# Fitting a minibinder to an arginine-rich face of a restriction endonuclease

The site on this Enterobacterales restriction endonuclease mixes arginines and tyrosines across helices and loops. A binder must accommodate flexible positive charges, cover aromatic rings and supply hydrogen-bond partners for any backbone it buries. All structures and binding effects described here come from computation, not measurement.

Target sequence, possibly a single domain: RRHQRYRATAARVLGRLKTLPGDAHRLKYLRKINPYVFEELLLLALTQQGMTVIHNCCYSGDGGLDGQVVINGERWLIQAKRYGRTIRPAHIDAFGELLRREGCRGFFIHTGRTGPVSRARLTLWPDIELVSGQRLLKLLNGTLLTDELTRGERR

Starting binder, 77 residues: MTEIEKLKEIAKKALEQGKAVLATDEDGIAYLFKKDEETGEVKEYEASEFDVDFKDAEFPIGIVNGKEFEFMIADPQ

Predicted structure:
């Protein structure tokens, strides 16, 4: 039941993002939305791009696993965190350890600011692909290409 | 009454029981209310502090300033 309500709300959020005047407004709005709606929003956006999305109604450990996506036959785990501020380095480490245990890569998707400590931590976890800022907004509006998504945040 | 005060009143029983309350409007914007353990005061918290798993519980619909709000209740972890 919670999934159905939040999925409907997520569809409205996607629509509203298109009407906002700029990317700064879009990020500010995303930082205020219900965290469960944000999770559904991401999975909805990936589905609309034609990706195979597996919703995870049971997640393990702290911070949880929000879902999975299959890209070119490869399984990627998804963790989406709605932040109002700088993300926590411990959440990066926890996700990295989960990916190591599962033997797969994953997307860490967030609305906040990454910060220098977490950026440094990401060098220790090569299986994590970070999605935030402009890449997050491009993902949500359908203009982030699949190989851009899997290549990593920096080019 | 302010929007926040109205939301707190709707959720009063659950908040008095020490539960956390998540109120979500139709645009997806969320407010988290919880009693502060140090002061005993019910406070609004930033949504970034959502480390509480909300149960599928009673969902009273409150209308505040023409907007519908959905309420979810959880025991703090």
């Amino acid at each position: 039941r919670r999934h159905q309500r939040y999925r409907a709300t997520a569809a409205r959020v996607l629509g509203r993002l298109k009407t906002l005047p700029g990317d700064a407004h879009r990020l500010k709005y995303l930082r205020k939305i219900n965290p469960y709606v944000f999770e559904e929003l991401l999975l909805l956006a990936l589905t609309q791009q034609g990706m195979t999305v597996i919703h995870n109604c049971c997640y393990s450990g702290d911070g949880g696993l929000d879902g999975q996506v299959v890209i070119n036959g490869e399984r990627w785990l998804i963790q989406a965190k709605r932040y109002g501020r700088t993300i926590r380095p411990a959440h990066i480490d926890a996700f990295g350890e989960l990916l190591r245990r599962e033997g797969c890569r994953g997307f860490f998707i967030h609305t906040g600011r990454t910060g220098p400590v977490s950026r440094a931590r990401l060098t220790l976890w090569p299986d994590i692909e970070l999605v935030s800022g402009q890449r997050l907004l491009k993902l949500l509006n359908g203009t982030l290409l699949t190989d851009e998504l899997t290549r990593g945040e920096r080019r | 009454m302010t929007e926040i005060e109205k939301l707190k009143e709707i959720a009063k029983k659950a908040l008095e029981q020490g539960k956390a309350v998540l109120a979500t409007d139709e645009d997806g914007i969320a407010y988290l209310f919880k009693k502060d353990e140090e002061t005993g005061e019910v406070k609004e918290y930033e949504a970034s502090e959502f480390d509480v798993d909300f149960k599928d519980a009673e969902f009273p619909i409150g209308i505040v300033n023409g907007k519908e709000f959905e309420f979810m209740i959880a025991d703090p972890q």

Initially, the binder's second strand makes backbone hydrogen bonds from G28 and A30 to the target's N34 and K32. Binder D27 and E70 form salt bridges with target R16 and R5. Each step modifies the parent, meaning the best design so far.

## A to M at position 20, I to D at 29, S to D at 48

Predicted binding is weaker, and the variant has no reliable pose. In the parent, I29 rests against target Y29, S48 grazes the target's R82–G84 loop, and A20 makes no lasting contact. Aspartate may suit the tyrosine ring poorly, but the replacements cannot be separated.

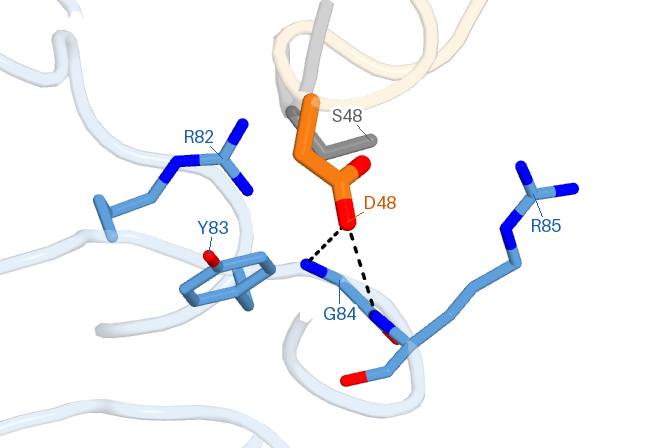
S to D at position 48 near target R82, Y83, G84 and R85, with the old side chain gray, the new one orange and target residues blue. Only one of the repeated predictions is pictured each time, with dashes for its possible hydrogen bonds; only those that persist from model to model count as bonds in the text.

## L to T at position 22, G to Q at 28, I to W at 29

Predicted binding is much weaker, with no dependable placement. Binder L22 only brushes target N34, whereas G28 and I29 lie on the strand that pairs with the target. Enlarging both could crowd that pairing.

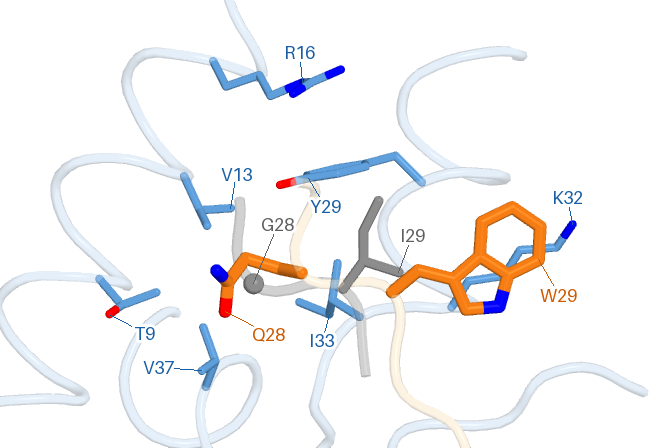
G to Q at position 28 and I to W at 29, near target T9, V13 and Y29.

## T to L at position 24, D to G at 27, E to N at 49

The trio makes predicted binding far weaker and leaves the pose uncertain. Leucine cannot reproduce T24's side-chain hydrogen bonding at target N34, and glycine cannot keep D27's salt bridge to target R16. Either loss could matter; binder E49 has no stable contact to lose.

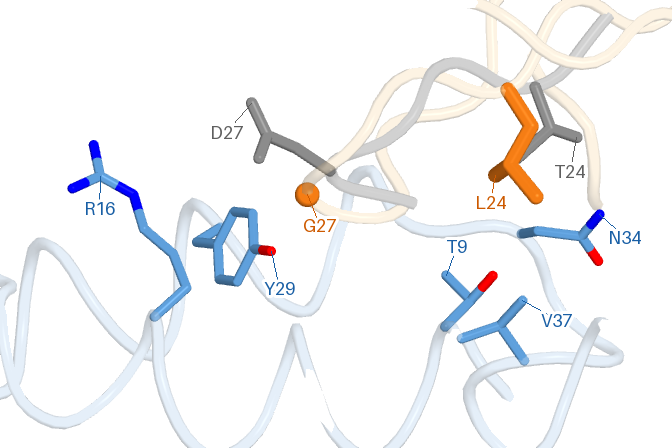
D to G at position 27 and T to L at 24, near target R16, Y29 and N34.

## T to Q at position 24

Predicted binding weakens. Like threonine, glutamine hydrogen-bonds to target N34 and lies against it, so the contacts do not explain the difference. The shorter, branched threonine may simply fit this strand position better.

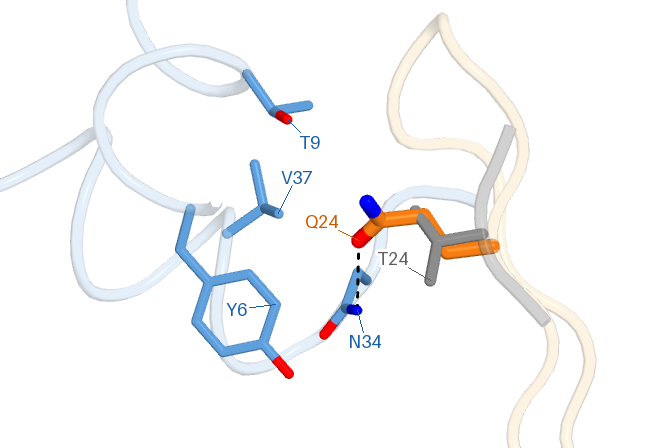
T to Q at position 24, near target Y6, T9 and N34.

## E to Q at position 26, G to K at 28, A to R at 30, E to K at 70

Predicted binding is far weaker, and no trustworthy pose emerges. The parent's E26, G28 and A30 bond through their backbones to target R12, N34 and K32, while E70 pairs with target R5. Added positive charge probably opposes this basic surface, and bulk may also obstruct the strand.

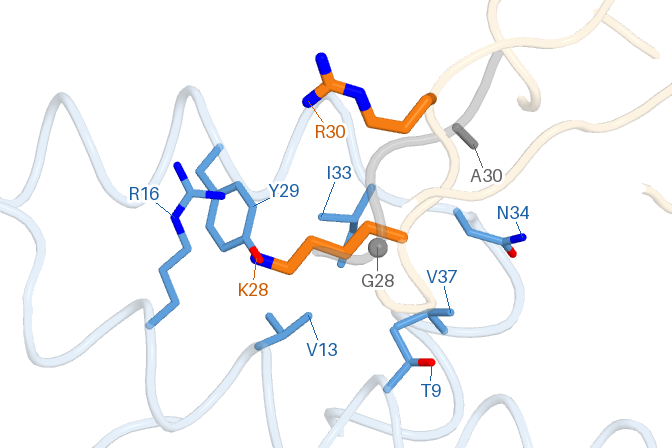
G to K at position 28 and A to R at 30, overlaid on the parent's pose near target T9, V13 and N34.

## L to V at position 22, G to K at 28, I to S at 29, D to E at 53

The result is much weaker predicted binding, without a settled pose. Binder L22 and D53 only skim target N34 and Y36. Suspicion therefore falls on the paired strand, where lysine adds bulk and serine offers little surface to target Y29.

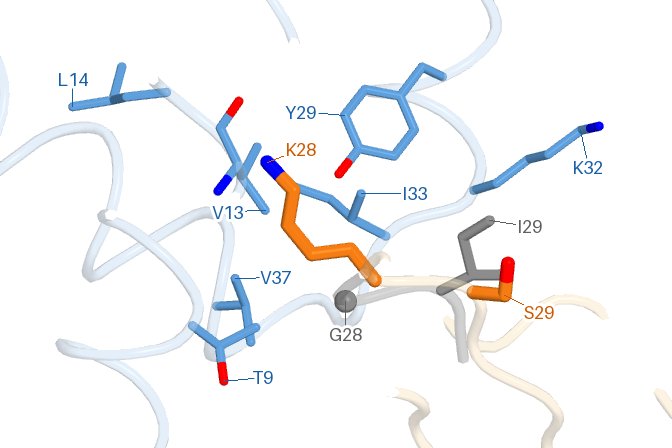
G to K at position 28 and I to S at 29, overlaid on the parent's pose near target V13, Y29 and K32.

## A to W at position 47

Predicted binding is stronger, and this variant becomes the parent. Alanine's backbone hydrogen bond to target R82 gives way to tryptophan packing against target P35 and Y36, whose rings plausibly suit a broad indole. Nearby, binder E46 gains a salt bridge to target R82 and a hydrogen bond to the G84 backbone, while binder S48 bonds to target R88.

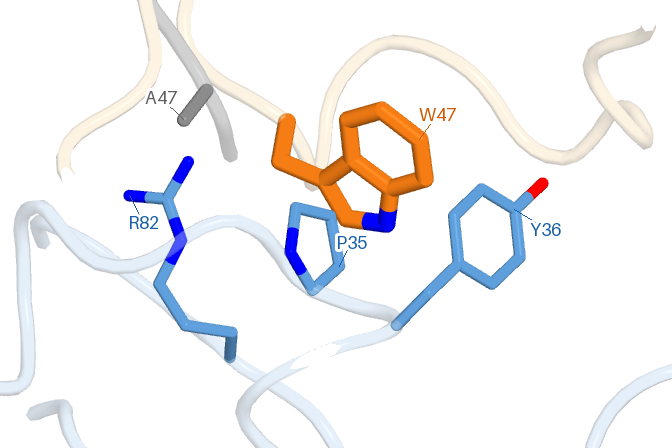
A to W at position 47, near target P35, Y36 and R82.

## E to D at position 46

Predicted binding is essentially unchanged, so the parent stays. The shorter acid keeps both interactions with target R82 and G84, although binder S48 loses its bond to target R88. Either carboxylate seems able to reach.

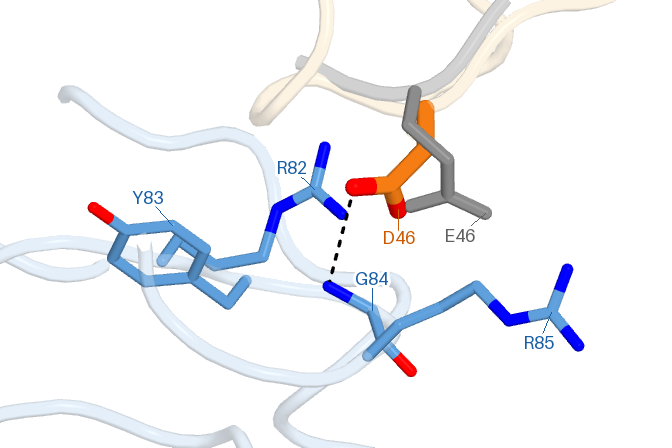
E to D at position 46, near target R82 and G84.

## S to E at position 48, D to E at 51, F to I at 59

Predicted binding strengthens, and all three replacements carry forward. Like serine, E48 packs against target Y83, but it exchanges the bond to target R88 for hydrogen bonds to the G84 and R85 backbone. Binder E46 releases G84. Binder positions 51 and 59 have no persistent contacts, making E48 a plausible but unisolated cause.

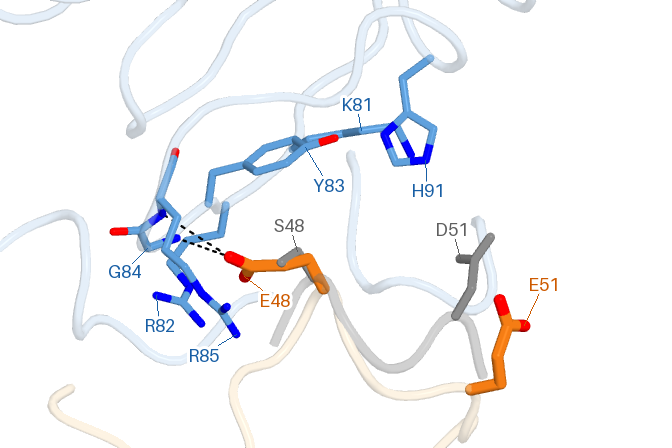
S to E at position 48 and D to E at 51, near target Y83, G84 and R85.

## E to Q at position 44, D to N at 56, P to K at 60, D to E at 75

This set gives stronger predicted binding and becomes the parent. Binder position 56 grazes target R2 before and after, and the others form no lasting contacts. Binder E46 newly packs against target R85, but the contacts offer little explanation.

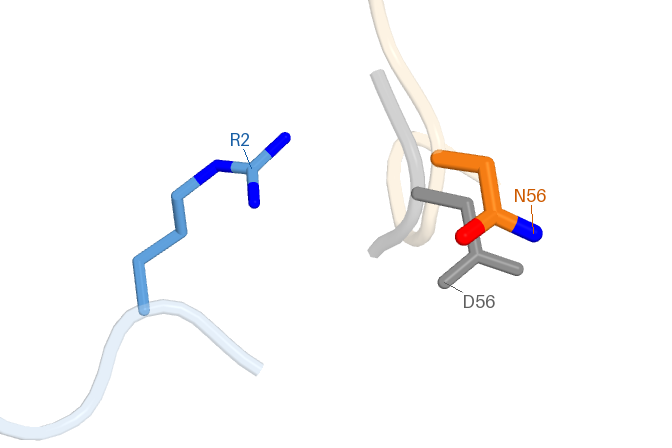
D to N at position 56, near target R2.

## I to E at position 29, K to Y at 55, A to Y at 57, I to D at 59

Predicted binding is weaker. Binder E29 touches target K32 as well as Y29. The other three positions, formerly just brushing target R2, engage further: Y55 packs against R2, Y57 hydrogen-bonds to R5, and D59 forms a salt bridge with R5. However, binder E46 leaves target R85, and W47 loses the packing and hydrogen bond it has by now made with target D62. Those losses may outweigh the gains.

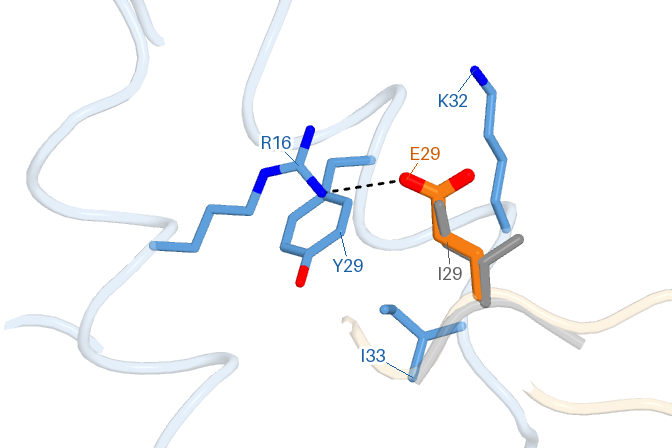
I to E at position 29, near target Y29 and K32.

## E to D at position 26, I to M at 29, E to N at 46

Predicted binding becomes much weaker. Binder D26 retains the backbone bond to target R12, and M29 extends its packing from target Y29 to K32. Neutral N46 loses touch with target R85, while binder W47 again leaves target D62. Removing the acid may loosen this loop, though no single cause is established.

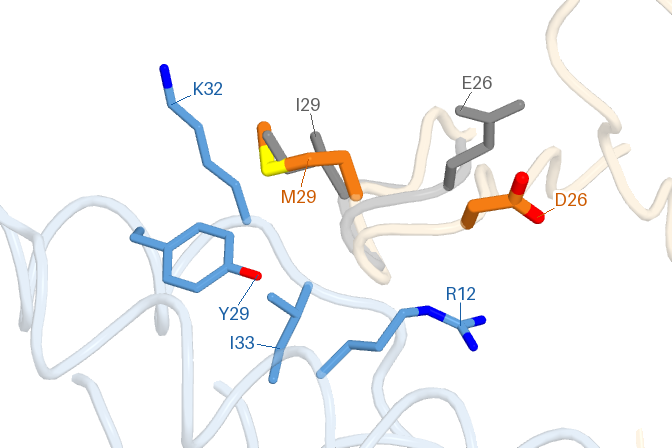
I to M at position 29 and E to D at 26, near target R12, Y29 and K32.

## L to N at position 22, E to D at 46, P to V at 76

Stronger predicted binding makes this the new parent. Binder D46 trades packing on target R85 for a salt bridge with R82. N22 gives up leucine's contact with target Y36 and only grazes N34, while position 76 stays out of contact. The backbone bond to target Y36 passes from binder F54 to K55, and W47 loses its hydrogen bond to target D62. Aspartate alone made little difference earlier, so the gain may depend on its companions or the changed parent.

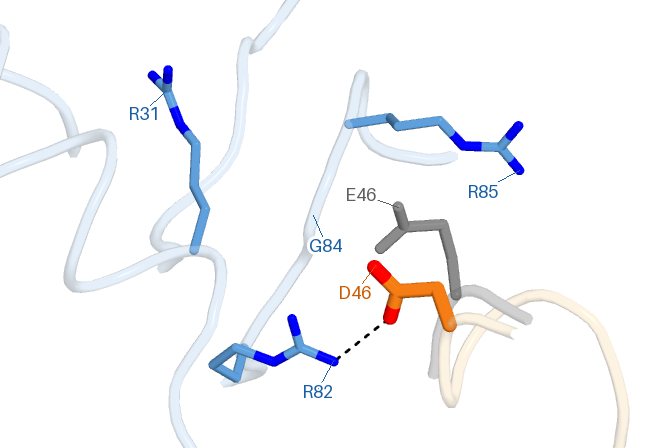
E to D at position 46, near target R82 and R85.

## E to I at position 26, E to R at 48, E to D at 70

Predicted binding weakens. Binder I26 keeps the backbone bond to target R12, while D70 retains the salt bridge to target R5 but loses the hydrogen bond to Y6. R48 gives up glutamate's salt bridge to target R85 and approaches target R31, a likely repulsion. Binder D46 also loses target R82, and W47 leaves target Y36. New hydrogen bonds from binder D53, F54 and A57 apparently do not compensate.

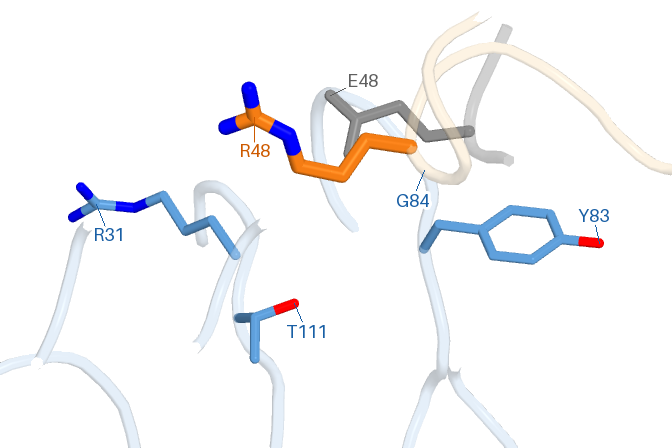
E to R at position 48, with the parent overlaid on the new pose near target R31, Y83 and G84.

## W to A at position 47

Predicted binding is far weaker. Tryptophan covers target P35, Y36 and D62, whereas alanine reaches only P35. This isolated reversal supports the indole's role as an anchor.

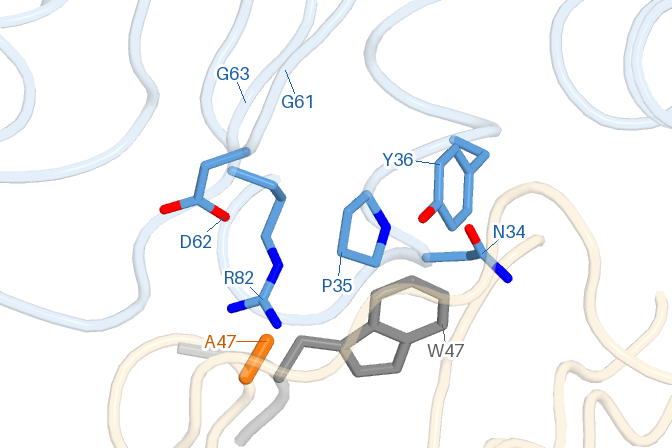
W to A at position 47, near target P35, Y36 and D62.

## G to L at position 28

Leucine makes predicted binding much weaker. It preserves the backbone bond to target N34 and adds packing against target T9, V13 and V37. Despite some gains elsewhere, binder T24, D46 and E70 lose contacts with target N34, R82 and Y6, respectively. A side chain here probably wedges the interface out of position, consistent with the glutamine and lysine variants.

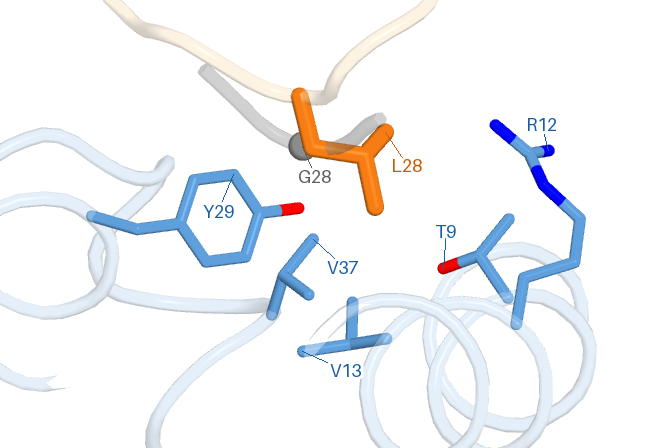
G to L at position 28, near target T9, V13 and V37.

## F to V at position 54

Predicted binding holds about level, and the parent is retained. Valine keeps the contacts with target R2 and Y36 and also touches target Y59 and S60. Binder E51 meets target G61 and the like-charged D62, K55 loses its backbone bonds, and M72 leaves target Y36. These changes may roughly cancel.

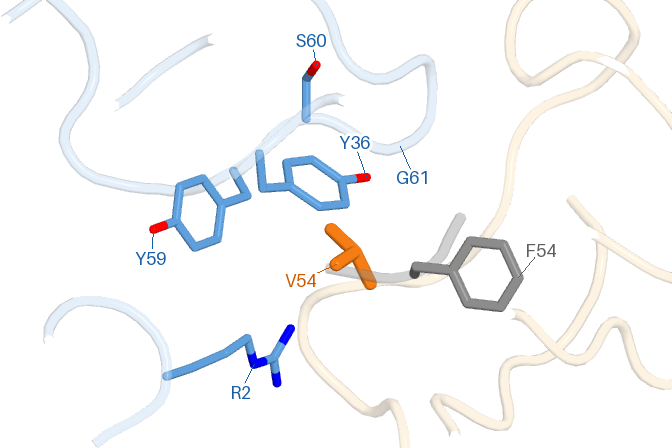
F to V at position 54, near target R2, Y36 and Y59.

## What the predictions favor on this target

The best design is the parent formed with N22, D46 and V76. Its predicted binding is far stronger than the starting binder's, and its interface is confidently modelled.

Final binder: MTEIEKLKEIAKKALEQGKAVNATDEDGIAYLFKKDEETGEVKQYDWEEFEVDFKNAEIKIGIVNGKEFEFMIAEVQ

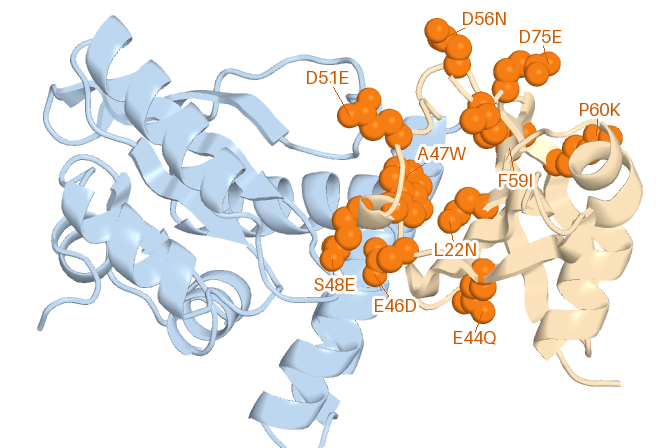
The final complex, with the target pale blue, the binder pale orange and side chains that differ from the start as orange spheres.

The predictions most clearly favor tryptophan at binder position 47, covering target P35, Y36 and D62, and glycine at 28, where the strand pairs with target N34. Threonine is preferred to glutamine at 24. Binder I29 and A30 complete this patch, though neither is tested alone. Position 54 accepts phenylalanine or valine against target Y36.

Around these contacts, the favored design places acids opposite arginines: binder D27, D46, E48 and E70 meet target R16, R82, R85 and R5, respectively. The predictions argue against bulk at 28, shrinking 47 to alanine and, less directly, removing or reversing those negative charges. Extra contacts are not favored when they displace the existing anchors.